Redesigning a nanobody against a bacterial mRNA interferase

Our target was a bacterial mRNA interferase: MFKRGGIYSVNLAVEGEGAKEPCPCLVVSNNISNEFSPVVTIVPLSFSNMEKIYEFETFLPAPNNGLGKDAKISSHIIITIDKTKVVGERLGFLTKGLMEKVDKSLKFQLGL

Here is the starting nanobody, numbered straight along its chain: EVQLLESGGGEVQPGGSLRLSCAASGFTLGNYFLSWYRQAPGKQREWVSVIYGGGAIVYAESVKGRFTISRDNAKNTLYLQMSSLRAEDTAVYYCAKRDLDGVVAAGYWGQGTLVTVKP

Modelled complex:
């Protein structure tokens, strides 16, 4: 069901915030965990400050990303969530090349 | 200036259907993230559905399989086709334009259109 490199809508609302619209996020957890764990690890997409692309960010161009907008993948914001917070079907996938850039950003953020 | 005007609400029997419209002015629907929300009397406003700029669509679980969001860019209008309506669908329905970070900013809501499902 969940696949590394897939973009999904995720309800990131904290307790007490009421019903919030879900936000696009990229699954970065390994596919063994994605299949067997009750949780997945995600990084959110951002659509602001597009003029700056930091080393912990990856540019995601608009065409064919399912969203129709240029985005940044925020690999410095790493969140593990319950799979029940994912709403709806997969929105899109990153190309292998883009996932390789995300891998570099994750390693940078984590000091690896 | 950005304006959103909902219409198409009304009174309907359980199991019935309605189509809501949201006419946009001051901007082109294009590739914006566009959403429907609803608010029942005495309850918090809740999200119903979103259509993303690339055409991907997500529904709240409570309406999945019964409601269909769509847009017509030539008419600059967002739609919500509602079917198999139930009493719990009674609410004021609002359309919304999401901002750049996927958060709906104040002032980008319509005035709402009332849907009443009666026995």
């Amino acid at each position: 069901m969940f696949k590394r490199g897939g973009i999904y809508s995720v309800n990131l609302a904290v307790e007490g915030e009421g019903a919030k619209e879900p936000c696009p996020c990229l699954v970065v957890s390994n596919n063994i965990s994605n299949e067997f764990s009750p949780v997945v690890t995600i990084v959110p997409l951002s659509f602001s400050n597009m003029e700056k692309i930091y080393e912990f960010e990856t540019f995601l161009p608009a065409p064919n990303n399912g969203l129709g907008k240029d985005a940044k993948i925020s690999s410095h914001i790493i969140i593990t969530i319950d799979k029940t917070k994912v709403v709806g079907e997969r929105l899109g996938f990153l190309t292998k090349g883009l996932m390789e850039k995300v891998d570099k950003s994750l390693k940078f953020q984590l000091g690896l | 200036e950005v304006q959103l005007l909902e219409s198409g609400g009304g009174e309907v029997q359980p199991g019935g259907s309605l189509r809501l419209s949201c006419a946009a002015s001051g901007f082109t629907l294009g590739n914006y993230f566009l959403s429907w929300y609803r608010q029942a009397p005495g309850k918090q406003r809740e999200w119903v559905s979103v259509i993303y700029g690339g055409g991907a669509i997500v529904y709240a679980e409570s309406v999945k399989g019964r409601f269909t969001i769509s847009r017509d860019n030539a008419k600059n209008t967002l739609y919500l086709q509602m079917s198999s309506l139930r009493a719990e669908d009674t609410a004021v329905y609002y359309c919304a334009k999401r901002d750049l970070d996927g958060v709906v900013a104040a002032g980008y809501w319509g005035q709402g259109t009332l849907v009443t499902v009666k026995p």

The structures and binding effects I describe, however believable, were computed and not measured.

Following G53T and L100D, the target was predicted to be bound better than by the starting design, our first parent. In the binder's CDR3, Leu100 had rested against target Phe47 and Lys69. Asp100 lay against Phe47 and Ser48 and formed a salt bridge with that lysine. In CDR2, Thr53 kept the backbone hydrogen bond to target Leu67 and added contact with Gly68. Binder Gln44 and Asp101 also gained hydrogen bonds, to the target's Gly18 backbone and Ser46 respectively. Either the charge pairing or the extra packing could have helped, and both substitutions went forward.

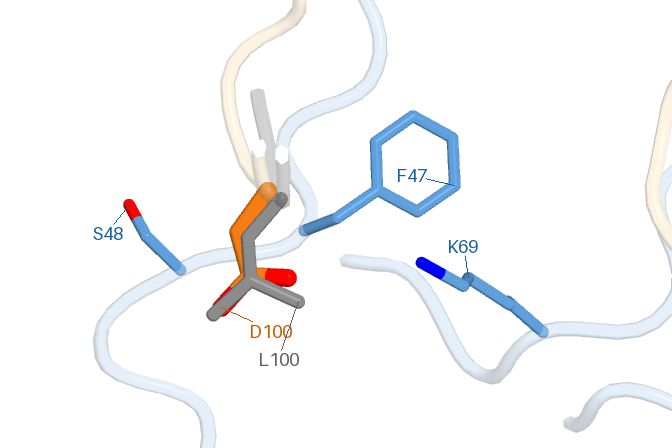
L100D is shown with the old side chain in gray, the new one in orange, and target Phe47, Ser48 and Lys69 in blue. The close-ups each come from a single predicted structure, whose polar contacts are dashed; the discussion ignores those that don't recur across predictions.

The thing to know about Y52P is that it greatly weakened the predicted interaction. Binder Tyr52 had hydrogen-bonded to target Ser9 while nestling against Pro24, Leu67 and Leu91. Proline offers neither an aromatic ring nor a hydroxyl, so it presumably gave up both roles. The mutant could not be placed reliably on the target, and the parent stayed.

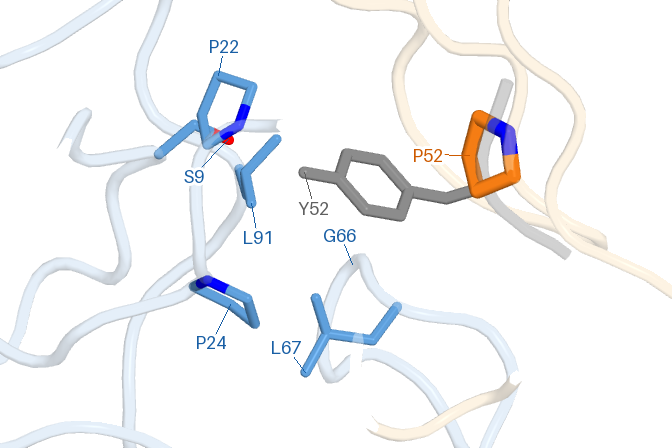
Y52P is shown among target Ser9, Pro24, Leu67 and Leu91.

Computed binding strength for the mutant with S35T and D101S seemed lower than for the parent. Binder Thr35 preserved serine's hydrogen bond to target Glu21 and added some packing there. Ser101, however, only grazed target Phe47, whereas Asp101 had hydrogen-bonded to Ser46 and Ser48. Losing the aspartate looked the likelier cost, though the two changes were not separated. Neither was kept.

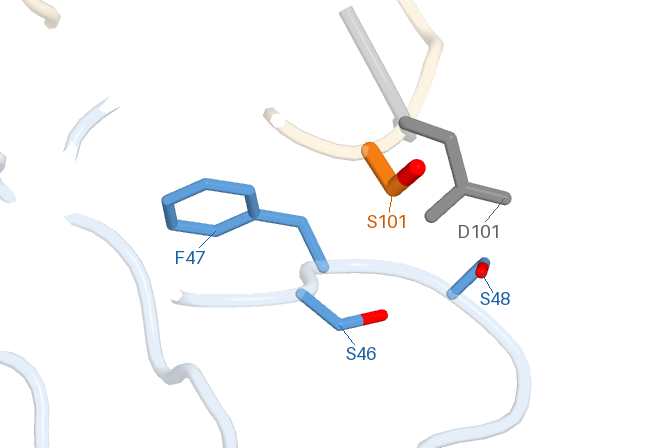
D101S appears beside target Ser46, Phe47 and Ser48.

Introduced together, G54N and A56L were a major setback for predicted binding. Binder Gly54 had made a backbone hydrogen bond with target Leu67, and Ala56 had just brushed Gly66 and Leu91. Two larger side chains may have crowded this close approach, but there was no dependable model of the complex in which to check that.

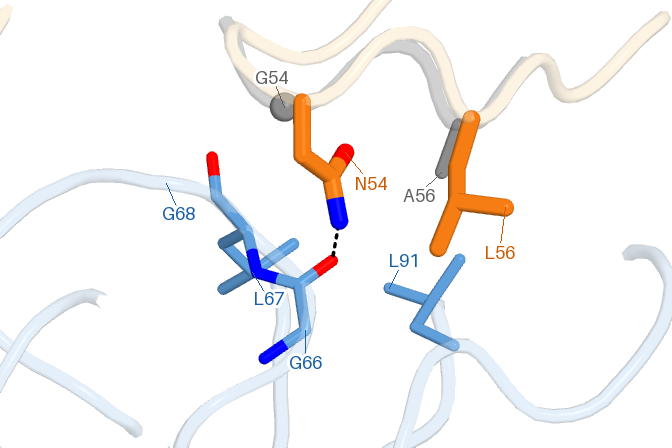
G54N and A56L are drawn with target Gly66, Leu67, Gly68 and Leu91.

In the mutant carrying S35K and R98M, modelled recognition of the target was far poorer than in the parent. Both original binder residues had engaged target Glu21, Ser35 through a hydrogen bond and Arg98 through a salt bridge. Methionine has no charge, and a long lysine at position 35 may have been badly placed to stand in for the arginine. No convincing arrangement of the two proteins emerged.

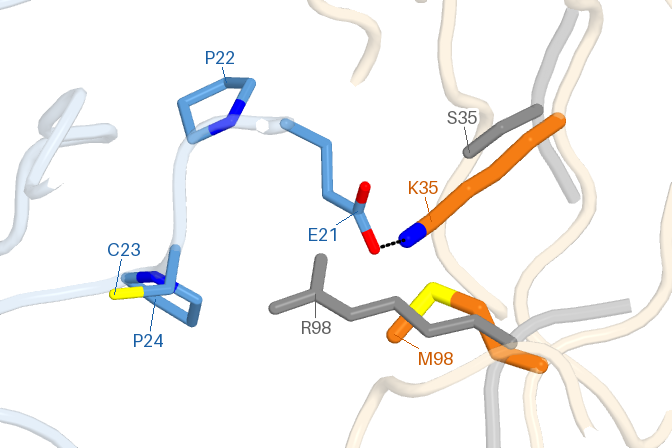
R98M and S35K are seen with target Glu21, Pro22, Cys23 and Pro24.

All told, the Y52K mutant was expected to bind much more weakly than the parent, and its position on the target was uncertain. Lysine is long, but it is also flexible and charged. That probably made it a poor replacement for a flat ring against the target's nonpolar Pro24, Leu67 and Leu91.

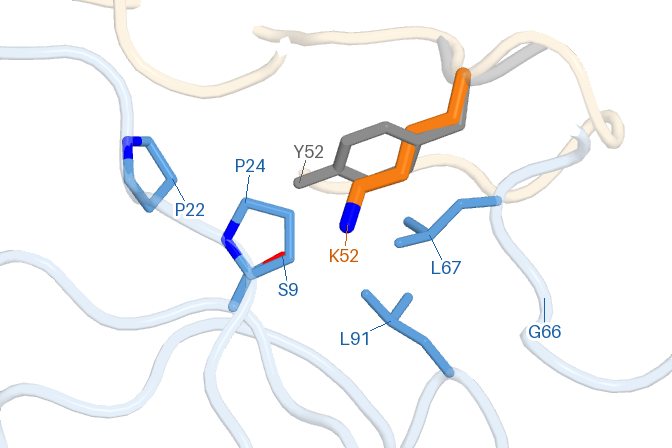
Y52K, laid onto the parent's pose, is shown with target Ser9, Pro24, Leu67 and Leu91.

Following F33Y and R98Y, the target was predicted to be bound far worse than by the parent. Binder Phe33 had leaned on target Phe47, Leu67 and Lys69, and Arg98 had paired with target Glu21. One substitution added a hydroxyl to a largely nonpolar contact, while the other removed a complementary charge. Either could have hurt, and no trustworthy structure was available to tell them apart.

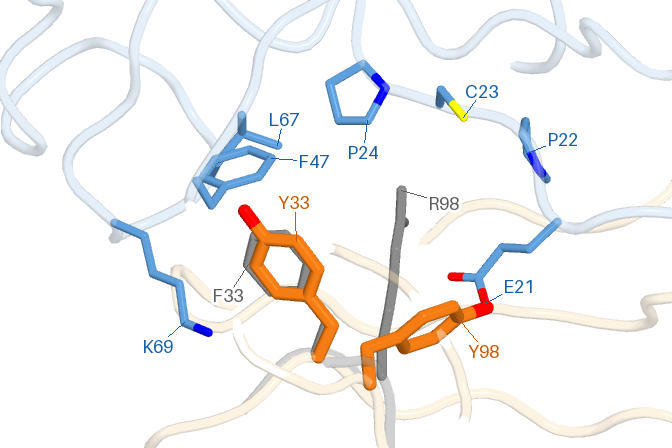
F33Y and R98Y, laid onto the parent's pose, appear with target Glu21, Phe47, Leu67 and Lys69.

The thing to know about A56S is that it left the predicted interaction essentially alone. Where the binder's alanine had made only glancing contact, serine hydrogen-bonded to the backbone of target Gly66. Elsewhere some packing was gained, while binder Arg98 lost its packing against target Glu21. A new hydrogen bond need not bring a net gain, since its partners must first give up water. The parent kept Ala56.

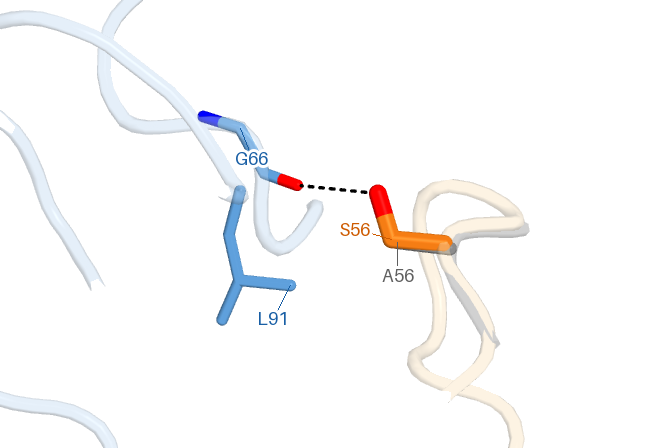
A56S is shown next to target Gly66 and Leu91.

Computed binding strength for the mutant with T53V and I57T seemed higher than for the parent. Binder Val53 retained the backbone bond to target Leu67 and packed against Lys69 as well as Gly68, and binder Trp47 picked up target Lys20. Trading threonine's hydroxyl for a methyl may have suited the hydrocarbon stem of Lys69. Position 57 had no consistent target contact before or after, although an indirect contribution remained possible. This mutant became the parent.

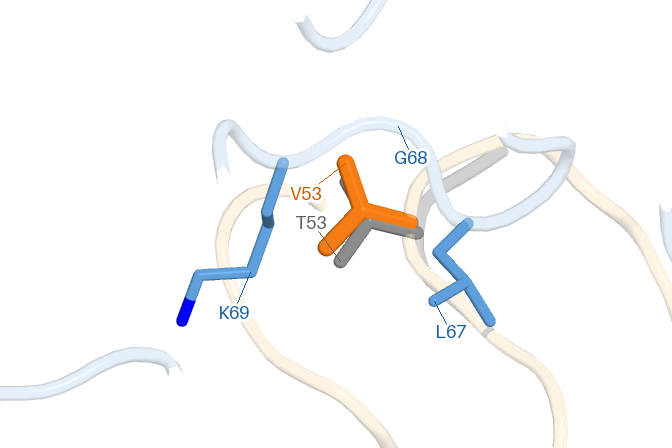
T53V is drawn alongside target Leu67, Gly68 and Lys69.

Introduced into this binder, Y52V and R98N were a severe setback for predicted binding, leaving no reliable model of the complex. Valine lacks the hydroxyl that had reached target Ser9, and asparagine lacks the length and charge that had served target Glu21. With both changed at once, I cannot apportion the loss.

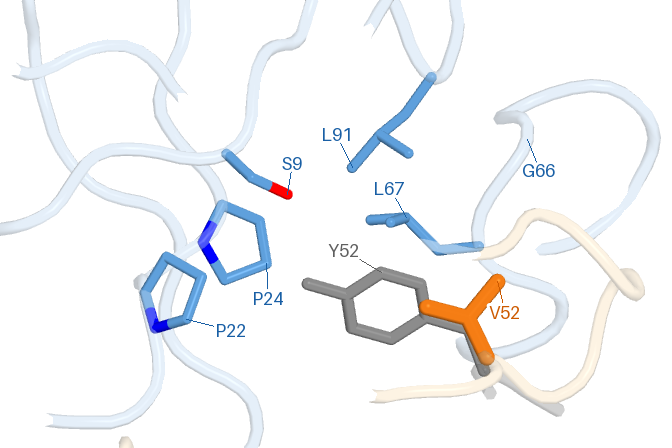
Y52V appears among target Ser9, Pro24, Leu67 and Leu91.

In the mutant carrying G54Y and D101N, modelled recognition was much poorer than in the parent. Binder Gly54 had sat against the backbone of target Leu67, where a tyrosine might well have been too bulky. Asp101, which had hydrogen-bonded to target Ser46, Ser48 and the Phe47 backbone, gave way to an uncharged amide. The mutant's own contacts could not be established.

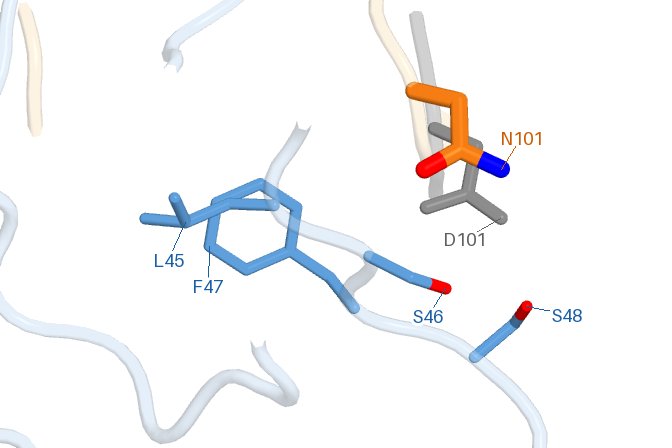
D101N is shown with target Leu45, Ser46, Phe47 and Ser48.

All told, the mutant with V53I and D101N was expected to bind more weakly than the parent. Binder Ile53 made the same contacts as valine, but Asn101 lost the aspartate's hydrogen bonds and merely skimmed the target. Binder Trp47 also let go of target Lys20. Because D101N appeared here with a milder penalty, Tyr54 had probably contributed to the preceding loss.

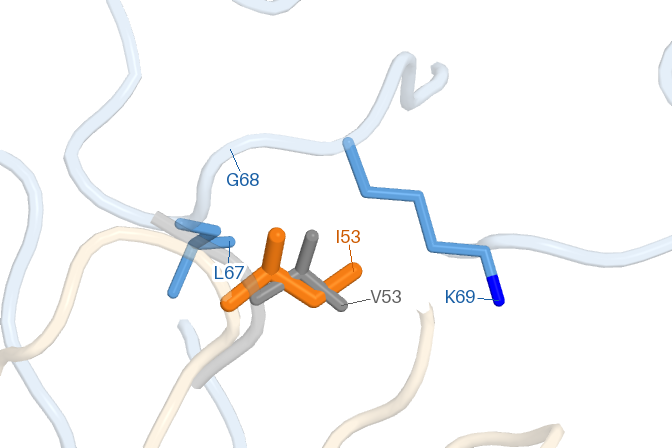
V53I is seen beside target Leu67, Gly68 and Lys69.

Following V53N and D101L, the target was predicted to be bound worse than by the parent. Once again, binder position 53 held on to target Leu67, Gly68 and Lys69. Leu101, whose side chain cannot hydrogen-bond, made only faint contact with target Cys23, and binder Trp47 again lost target Lys20. The contacts pointed toward position 101, without clearing Asn53.

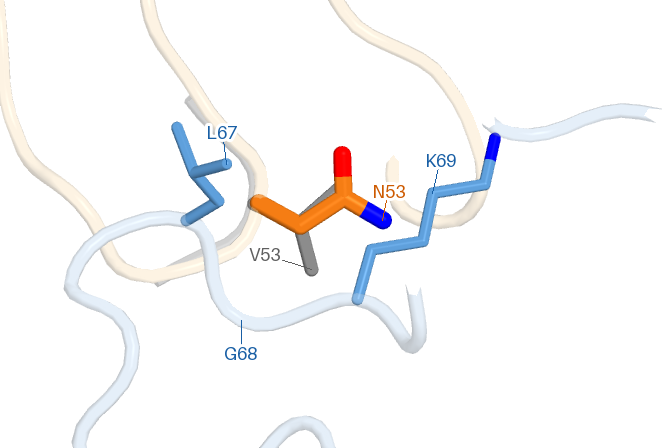
V53N is pictured with target Leu67, Gly68 and Lys69.

The thing to know about D101E with A105G is that the pair left the predicted interaction about where it was. Binder position 105 had no lasting target contact in either form. Glu101 lost the aspartate's hydrogen bonds and scarcely reached target Ser48, so the contacts did not explain the result. Perhaps the negative charge, which serine, asparagine and leucine all lacked, mattered more than those particular bonds. The parent was retained.

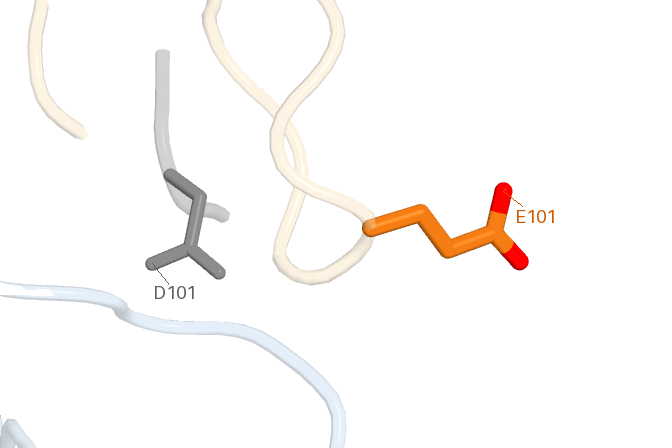
D101E is shown with the parent laid onto the mutant's pose and no target residue near enough to draw.

Computed binding strength for the mutant with F33Y and V58H seemed far lower than for the parent. Binder Val58 had fitted against target Ser9 and Val87, and Phe33 against target Phe47, Leu67 and Lys69. Both replacements were larger and more polar, which may have spoiled those fits, although the resulting structure was too uncertain to show it.

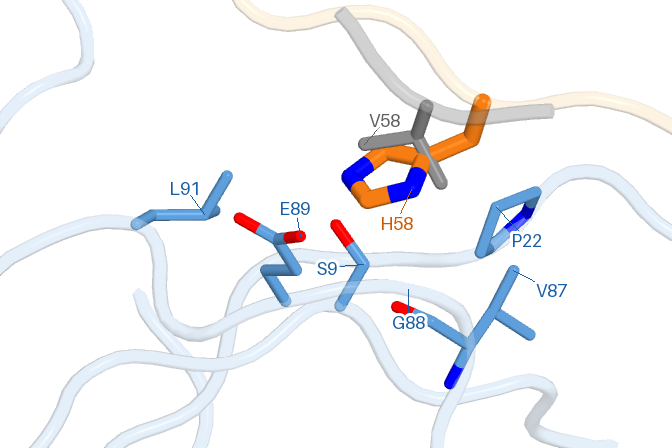
V58H is drawn with target residues including Ser9, Val87, Gly88 and Leu91.

Introduced into the parent, F33Y and D101L were a large setback for predicted binding, and no credible binding geometry emerged. Leu101 had done less harm when paired with Asn53, which cast suspicion on the extra hydroxyl near target Phe47 and Leu67. Still, F33Y was never tried alone.

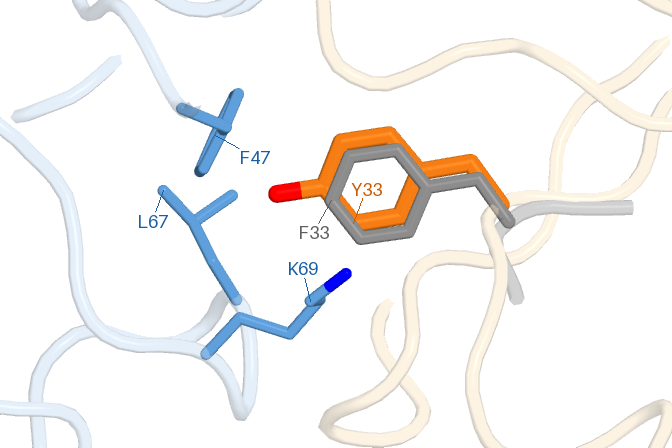
F33Y appears with target Phe47, Leu67 and Lys69.

In the Y52I mutant, modelled recognition was far poorer than in the parent. Binder Ile52 still touched target Leu67 and Leu91, but the hydrogen bond to Ser9 and the contact with Pro24 were gone. Binder Phe33 and Trp47 also lost target Lys69 and Lys20, respectively. Being hydrophobic was apparently not enough at a site that used tyrosine's reach, ring and polar tip.

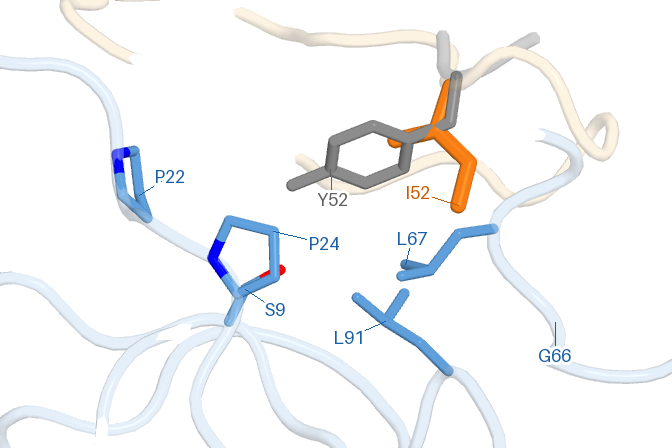
Y52I is shown amid target Ser9, Pro24, Leu67 and Leu91.

All told, the G54S mutant was expected to bind more strongly than the parent. Binder Ser54 kept glycine's backbone bond with target Leu67, packed against that residue, and added a hydrogen bond to the backbone of target Gly66. Serine was plausibly small enough to fit where asparagine and tyrosine, each tried with another substitution, may not have been. This change was kept.

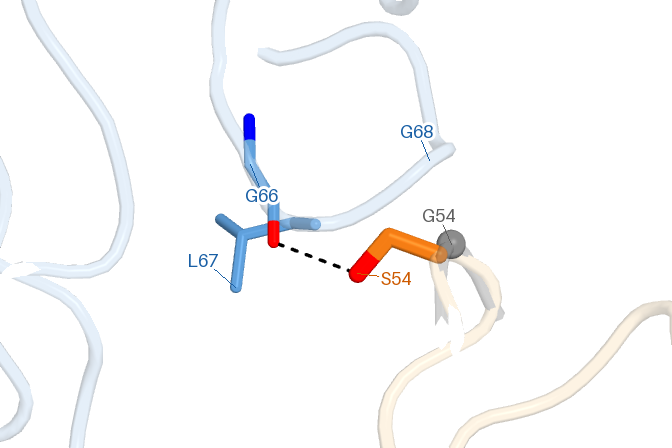
G54S is seen with target Gly66, Leu67 and Gly68.

That gave us the best design, which carried G53V, G54S, I57T and L100D and was predicted, with a confidently modelled interface, to bind far better than the starting nanobody: EVQLLESGGGEVQPGGSLRLSCAASGFTLGNYFLSWYRQAPGKQREWVSVIYVSGATVYAESVKGRFTISRDNAKNTLYLQMSSLRAEDTAVYYCAKRDDDGVVAAGYWGQGTLVTVKP

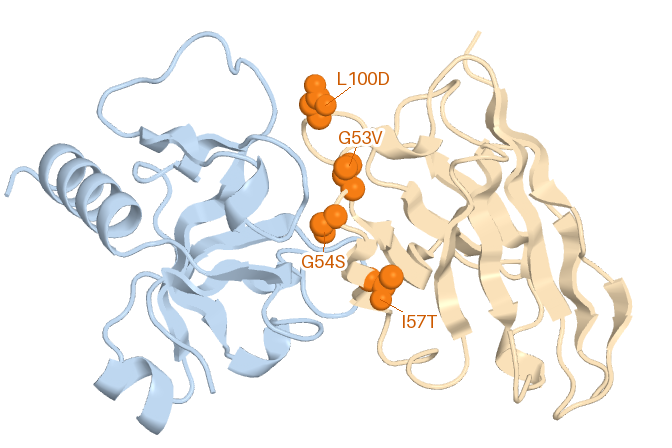
The whole final complex shows the target in pale blue and the binder in pale orange, with side chains that differ from the start as orange spheres.

So what did this target want from a binder? In CDR2, the predictions favored tyrosine at 52, spanning target Ser9 and the nonpolar patch of Pro24, Leu67 and Leu91. Beside it they favored a compact valine at 53 and a small, hydrogen-bonding serine at 54, following the target's chain from Gly66 to Lys69. Binder Phe33, Trp47 and Val58 supplied further packing.

They also favored complementary polar groups, with binder Arg98, Ser35 and Tyr37 gathered around target Glu21, and binder Asp100 facing target Lys69. An acidic residue at binder position 101 seemed preferable too, although Asp101 was not among the final model's steady contacts.

The clearest thing to avoid was replacing the binder's Tyr52. On the less direct evidence of paired substitutions, the predictions also argued against removing the charge at 98 or 101, adding a hydroxyl at 33, and putting bulkier side chains at 54, 56 or 58.